Nanobody side chains against a Chloroflexota nuclease

The target is a putative pre-16S rRNA nuclease from a Chloroflexota bacterium, or possibly one domain of it. The site is a largely helical patch of its surface.

Target sequence: MRWIGVDYGESYIGVAVSNDNNTMAIPKEIILFNNHIMFFTSMLELDAFQGFVVGLPMHLSGHEGVLAEKARKFGTHLNEQFKLKIIYEDERLTSKQSESIPRKKKARYDDIAASIILQQYLDRK

Starting nanobody: QVQLQESGGGLVQPGGSLRLSCAASGSFFRYTAMGWYRQPPGKQREWVATISRSGKTIYADSVKGRFAISRDNAKNTVYLQMNDLKPEDTAVYYCNAAVLIRSSWGQGTQVTVSS

This is the structural model for those sequences.
Amino acid sequence: MRWIGVDYGESYIGVAVSNDNNTMAIPKEIILFNNHIMFFTSMLELDAFQGFVVGLPMHLSGHEGVLAEKARKFGTHLNEQFKLKIIYEDERLTSKQSESIPRKKKARYDDIAASIILQQYLDRK
Amino acid sequence: QVQLQESGGGLVQPGGSLRLSCAASGSFFRYTAMGWYRQPPGKQREWVATISRSGKTIYADSVKGRFAISRDNAKNTVYLQMNDLKPEDTAVYYCNAAVLIRSSWGQGTQVTVSS
């Protein structure tokens, strides 16, 4: 079953999904935070997924700050609402990959960030 | 094109009840999640409740135990039964469908809880 990649934010959430073989992460959507329950409810009725991969914005030292704590609380919330596995993925390496995203676009690219988080997990499995 | 129309709002005393309705046009209704949102005065719109196409319900903590979302697929209608209303529930209430969440919002229905 496929995975859902999540780039947590207080205003917006980036969403990615894996392909059927769990080898490639695909950017899917950028959603407002207040829409995530409706969005995931609908998505999970359309397709089978085994869990969420939630990015952790950690300090370079490896210590967890306030942002990582908020991401973990969001992951706990997703588990409570949807009863799916939650995997936390260290974002320290993903920030270098995200630097290659074209900056000429004014749009948010949280869905691409979610795909980078998810791809890192898929690659280490 | 799909249209959603909210109704059933009004003025009610604290502790009272109201039932909101949302009529949907189009055949999509049975195949999508439906939900309610509200916008309190001077605040951003916030999620209230969702009902899946299969009938599973999820509520915001602030309304759990007091509000009940339901759907009638024969009438293409979603309902929000609001019990034990509090002044903090004062808002314009909106319905929406998962397939429409990025597109548009209706005018909503005003709920005012005041003594």

All structures and outcomes here are computed, not measured. Residues are numbered sequentially along each chain, with no antibody numbering scheme. Swaps are always in the binder, and each variant is built on and compared with the working design, the best so far.

At the start, the binder's framework meets target N34, N35, I37 and M38. Its CDR2 loop contacts target I37, M38, T41 and E45, while CDR3 reaches target E29, N35 and M38.

1. Are S52A, A98L and S103D predicted to be favourable or unfavourable for binding? Result: Unfavourable. In CDR2, S52 hydrogen-bonds to target E45, which alanine's side chain cannot do. In CDR3, A98 rests on target M38, and S103 has no steady partner. The variant has no reliable modelled pose, so the lost hydroxyl is only a suspect. The starting design stays.

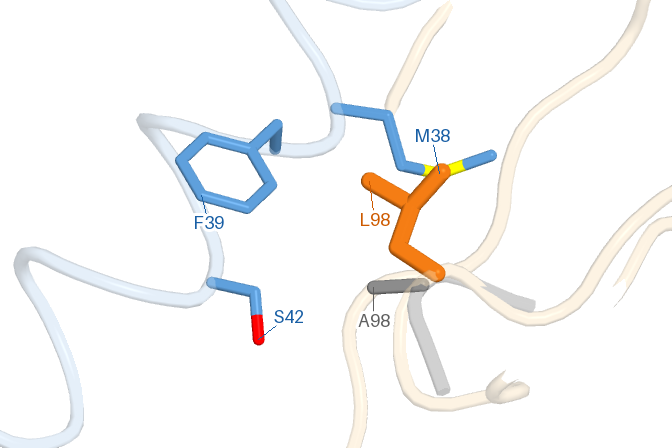
A98L laid onto the earlier design's pose, with the old side chain gray, the new one orange and target M38, F39 and S42 blue. These views use one predicted model apiece and draw its polar contacts as dashes; the text goes by what most predictions agree on, which may be fewer bonds.

2. Is complex formation predicted to be favoured or disfavoured by G35D, S52P, S54G and I58V? Result: Disfavoured. S52 and S54 both hydrogen-bond to target E45, and this variant removes both hydroxyls. It also shortens I58, which lies on target I37, and puts a charge in CDR1 where G35 grazes target M38. Any of these could contribute, and no trustworthy pose emerges to separate them.

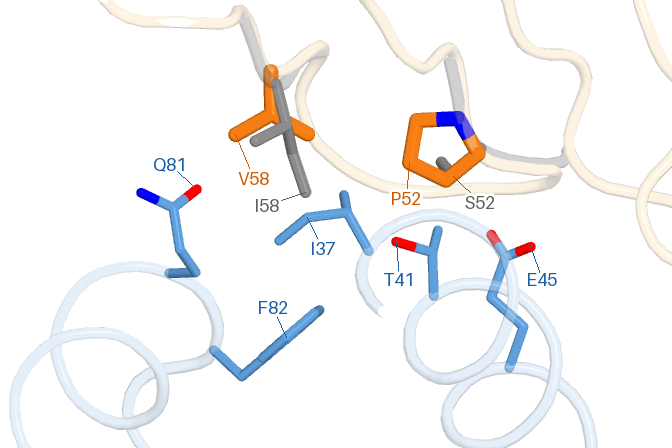
I58V and S52P laid onto the earlier pose, with target I37, T41, E45, Q81 and F82.

3. Would T50S, S52P and R53S be a step backward for this binder? Result: Yes, predicted binding worsens. In CDR2, T50 sits against target M38 and T41, while S52 and R53 engage target E45. The serines offer less packing surface, and proline cannot donate a hydrogen bond. The loop probably loses its hold, though the new placement is uncertain.

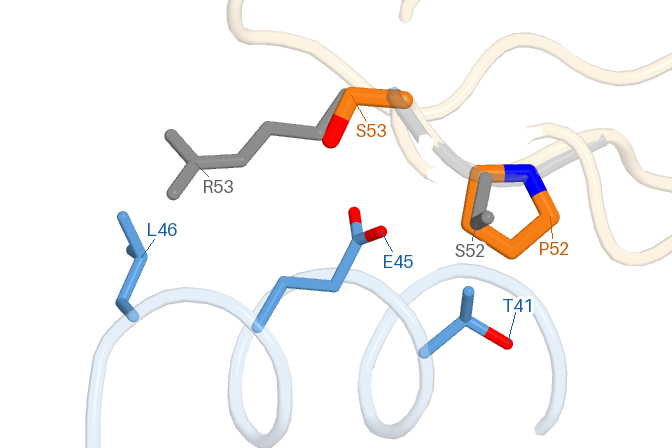
R53S and S52P laid onto the earlier pose, with target T41, E45 and L46.

4. Do Y31L, T32E, I58Y and A98M help or harm predicted binding? Result: They help, by a large margin. I58 touches only target I37, whereas Y58 also spreads over target T41, Q81 and F82. M98 extends the contact with target M38 to F39 and S42. In CDR1, E32 replaces a threonine with no steady partner, hydrogen-bonding to target S42 and lying against S42, E45 and L46. Position 31 makes no steady contact either way.

Elsewhere, binder A33, Y37 and T50 gain contacts, while R53 and S54 lose backbone hydrogen bonds to target E45 and I101 leaves target N35. Broader coverage of a partly hydrophobic surface likely explains the gain, though no single swap can claim it. All four enter the working design.

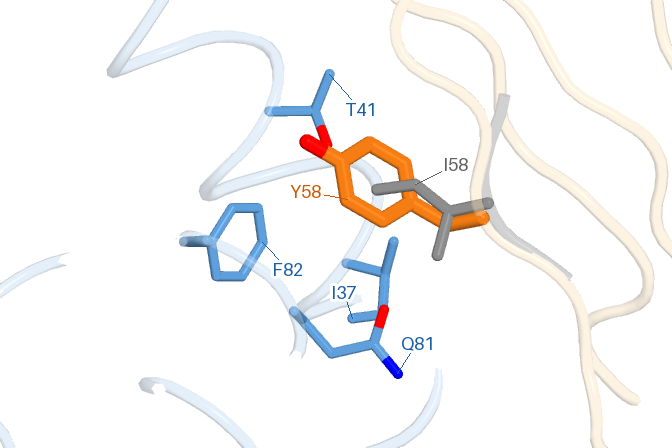
I58Y with target I37, T41, Q81 and F82.

5. Are A33L, S52A, Y58M and A97D expected to hurt binding? Result: Yes, badly. A33 fits against target M38 and T41, where leucine may be too big, and A97D puts a charge near the nonpolar target M38. The variant also gives up the Y58 ring and the S52 hydrogen bond to target E45. With no dependable pose, the blame cannot be divided.

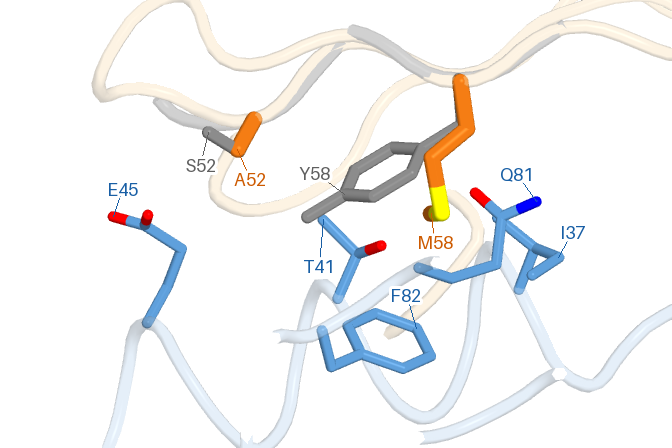
Y58M and S52A laid onto the earlier pose, with target I37, T41, E45, Q81 and F82.

6. State whether E32H, A33Q and M34Y are predicted to be favourable or unfavourable. Result: Strongly unfavourable. These CDR1 swaps replace E32, which hydrogen-bonds to target S42, and enlarge A33 and M34, which respectively pack against and brush target M38. Crowding of the loop against the helix is a plausible cause, but the modelled complex is too uncertain to show it.

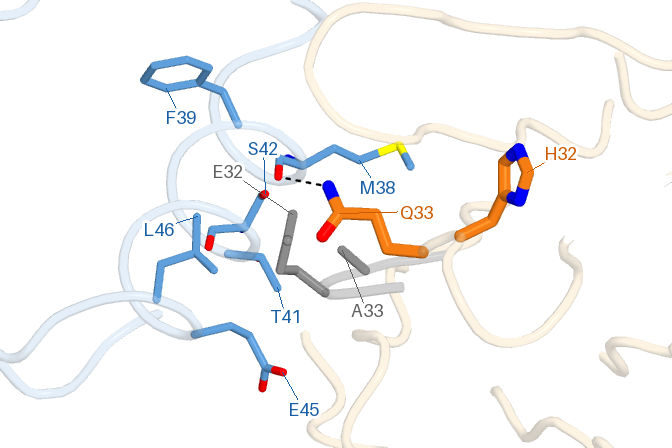
A33Q and E32H with target M38, F39, T41, S42, E45 and L46.

7. Do M34Y, Y58R and I101K favour or disfavour the modelled complex? Result: They strongly disfavour it. Y58 covers a patch that includes target I37 and F82, and I101 now lies on target F39. Both become flexible, charged residues, which probably suit these greasy partners poorly. M34, only just touching target M38, becomes bulkier as well. No convincing pose is found.

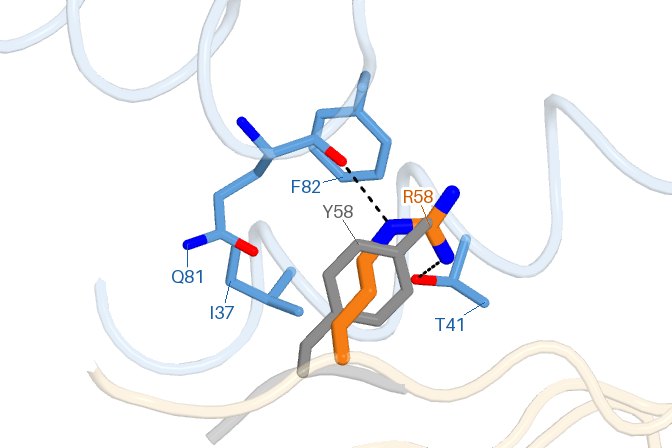
Y58R with target I37, T41, Q81 and F82.

8. Would V99R, I101F and S103N be a step backward? Result: No, a step forward in predicted binding. Where I101 meets only target F39, F101 reaches target K28, F39, S42, M43 and L46. A broad ring appears to suit this mostly nonpolar patch. N103 adds a hydrogen bond to target N35 that serine did not make, while position 99 still has no steady contact.

Binder R53 gains a salt bridge and S54 regains its backbone bond, both to target E45. Binder Y37 now packs against target N34 but loses its hydrogen bond to target N35, and E32 loses its own to target S42. The three swaps share the credit and are carried forward.

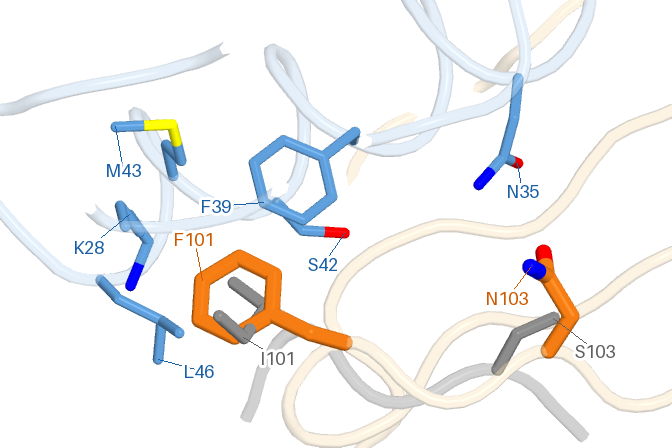
I101F and S103N with target K28, N35, F39, S42, M43 and L46.

9. Are E32F, M34I and A97L predicted to help or harm binding? Result: They harm it greatly. E32 lies along target S42, E45 and L46, where a rigid ring may not fit. M34 and A97 only skim target M38, so branched replacements might disturb the binder's own packing. The variant cannot be placed with confidence, leaving the cause open.

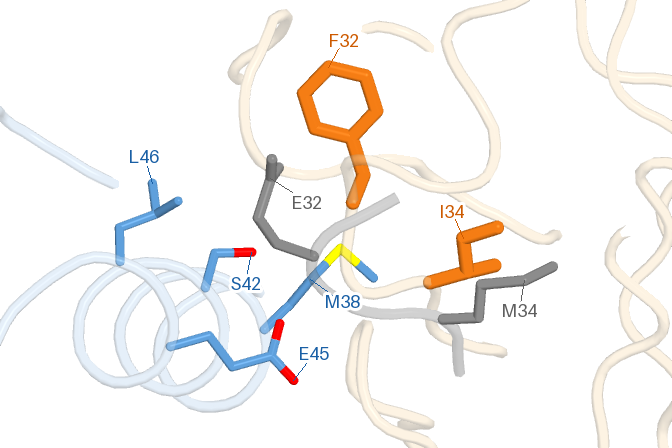
E32F and M34I with target M38, S42, E45 and L46.

10. Do M34K, R53W, Y59H and M98W hurt predicted binding? Result: Yes, severely. R53W removes the salt bridge to target E45, and tryptophan may be too large for the space M98 fills against target M38, F39 and S42. M34K introduces a charge at a position that is usually buried in nanobodies. Y59, whose backbone hydrogen-bonds to target Q81, changes too. No reliable pose remains.

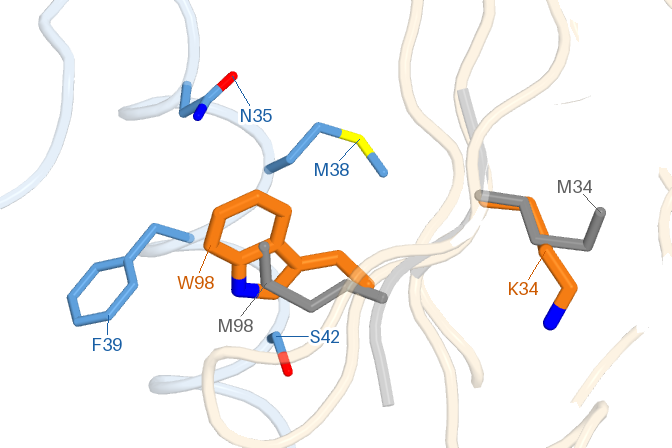
M98W and M34K with target N35, M38, F39 and S42.

11. Are S52R, R53Y, S54D and F101Y expected to be favourable or unfavourable? Result: Very unfavourable, with no settled pose. The CDR2 swaps replace the whole cluster around target E45 and put a like charge beside it, which the new arginine apparently cannot offset. F101Y adds a hydroxyl near target F39, M43 and L46, but its own effect is hidden by the other swaps.

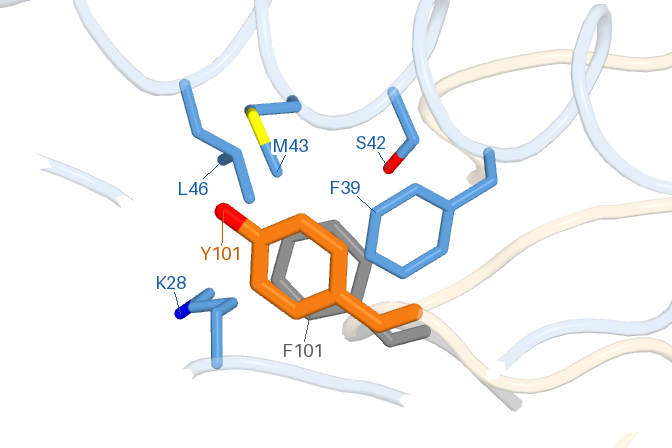
F101Y with target K28, F39, S42, M43 and L46.

12. Is complex formation predicted to be favoured or disfavoured by F29S, Y58F and M98A? Result: Strongly disfavoured. F58 keeps the same target partners as tyrosine, and binder position 29 has no steady contact before or after. A98, however, loses target F39 and only brushes target M38 and S42. Binder Y37, Y59 and F101 also shed contacts, although E32 regains its hydrogen bond to target S42. The space left by methionine is the likeliest cause, but that swap is not tested alone.

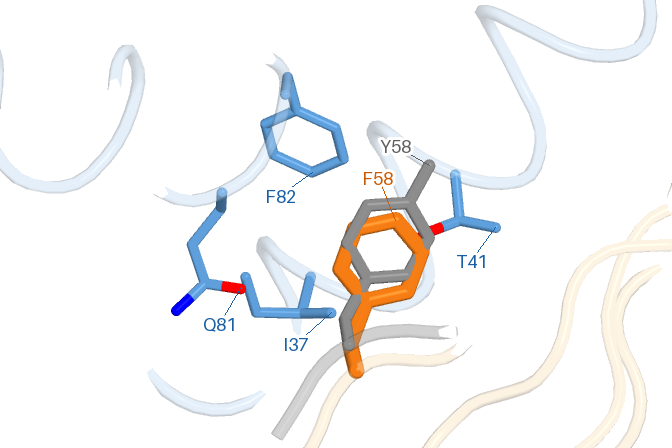
Y58F with target I37, T41, Q81 and F82.

13. Would T50V, Y58M, Y59L and N96D set this binder back? Result: Yes, predicted binding worsens sharply. T50V keeps the shape but drops the hydroxyl of a residue lying on target I37, M38 and T41. Y58M removes the ring from target F82, and N96D charges a CDR3 residue that touches target M38. Y59 bonds to target Q81 through its backbone, so any effect there may be indirect. The pose is too doubtful to single out a cause.

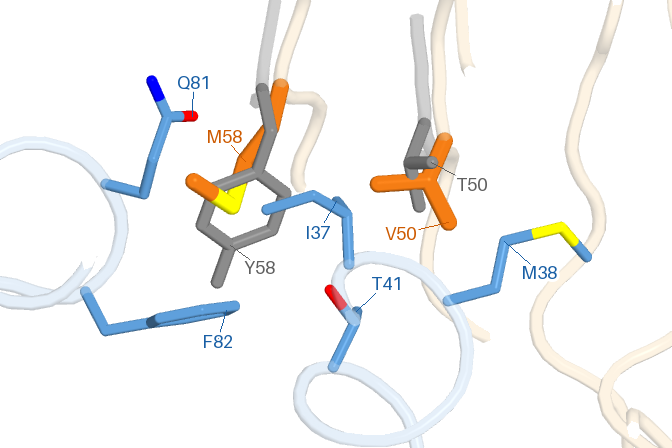
Y58M and T50V with target I37, M38, T41, Q81 and F82.

14. Do E32S, G35Y, T50S and F101S help or harm modelled binding? Result: They harm it greatly, and no credible pose is found. The serines shrink three packing residues, most drastically F101, which spans target K28, F39, S42, M43 and L46. Meanwhile, G35Y places a large ring close to target M38. Lost packing and new crowding may both contribute.

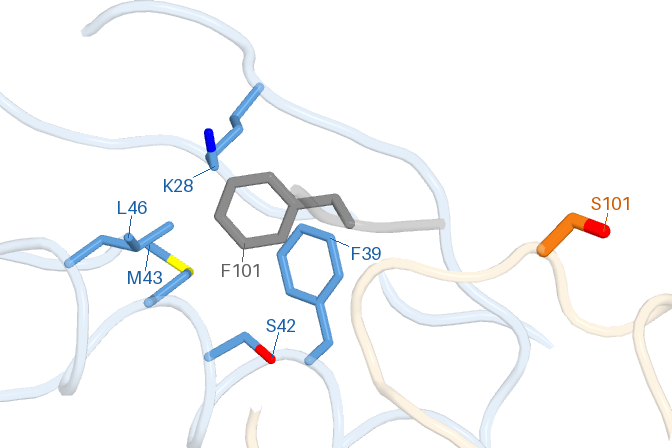
F101S laid onto the earlier pose, with target K28, F39, S42, M43 and L46.

15. Are G35Y, T50Q, S52N and Y59T predicted to hurt binding? Result: Yes, badly. Positions 35 and 50 both grow beside target M38, where room may be limited. Asparagine could in principle replace the S52 hydrogen bond to target E45, but with different geometry. Y59T alters the residue bonded to target Q81. Without a dependable pose, these remain possibilities.

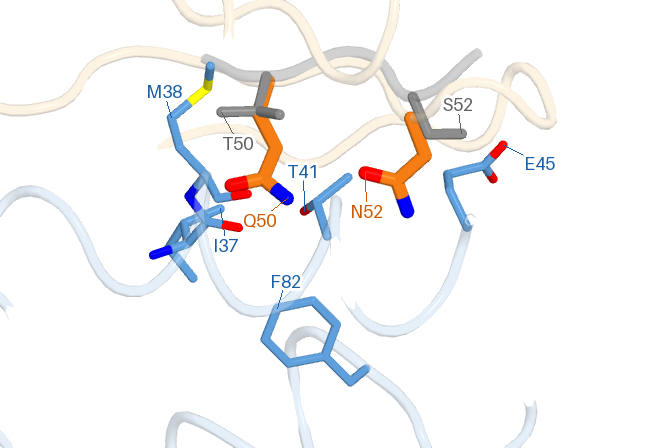
T50Q and S52N laid onto the earlier pose, with target I37, M38, T41, E45 and F82.

16. State whether E32R, Y59R and A97G are predicted to be favourable or unfavourable. Result: Strongly unfavourable. Arginine at position 32 might seem a natural partner for target E45, yet the variant has no reliable pose. Y59R adds a charge near target Q81, and A97G may loosen the base of CDR3 beside target M38. The earlier contacts do not clearly explain the loss.

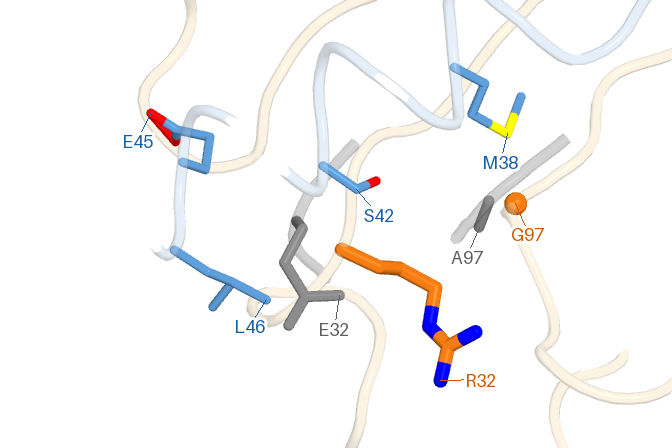
E32R and A97G with target M38, S42, E45 and L46.

The best design is variant 8, which carries Y31L, T32E, I58Y, A98M, V99R, I101F and S103N. Its modelled interface is confident, and its predicted binding is far better than that of the start.

Final nanobody: QVQLQESGGGLVQPGGSLRLSCAASGSFFRLEAMGWYRQPPGKQREWVATISRSGKTYYADSVKGRFAISRDNAKNTVYLQMNDLKPEDTAVYYCNAMRLFRNSWGQGTQVTVSS

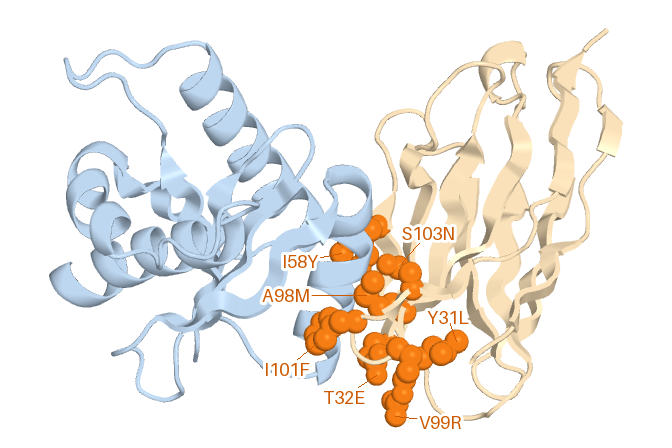
The whole final complex, with the target pale blue, the binder pale orange and side chains that differ from the start as orange spheres.

What does this target want from a binder? The predictions favor broad packing on its helical face: an aromatic ring at binder position 58 over target I37 and F82, methionine at 98 against target M38 and F39, and phenylalanine at 101 over target F39, M43 and L46. They also favor polar partners for target E45, supplied by the S52 and S54 hydroxyls and the charge of R53. Binder E32 lies along target S42 and L46, and N103 bonds to target N35. Framework Y37, R45 and W47 hold target N34, I37 and M38.

The predictions favor keeping binder A33, G35, T50 and A97 compact beside target M38, and leaving M34 and Y59 alone. Avoid added bulk or charge in that tight region, shrinking the large packing residues, and stripping the hydrogen-bond donors around target E45. Because every variant combines several swaps, these preferences are inferences from groups of changes.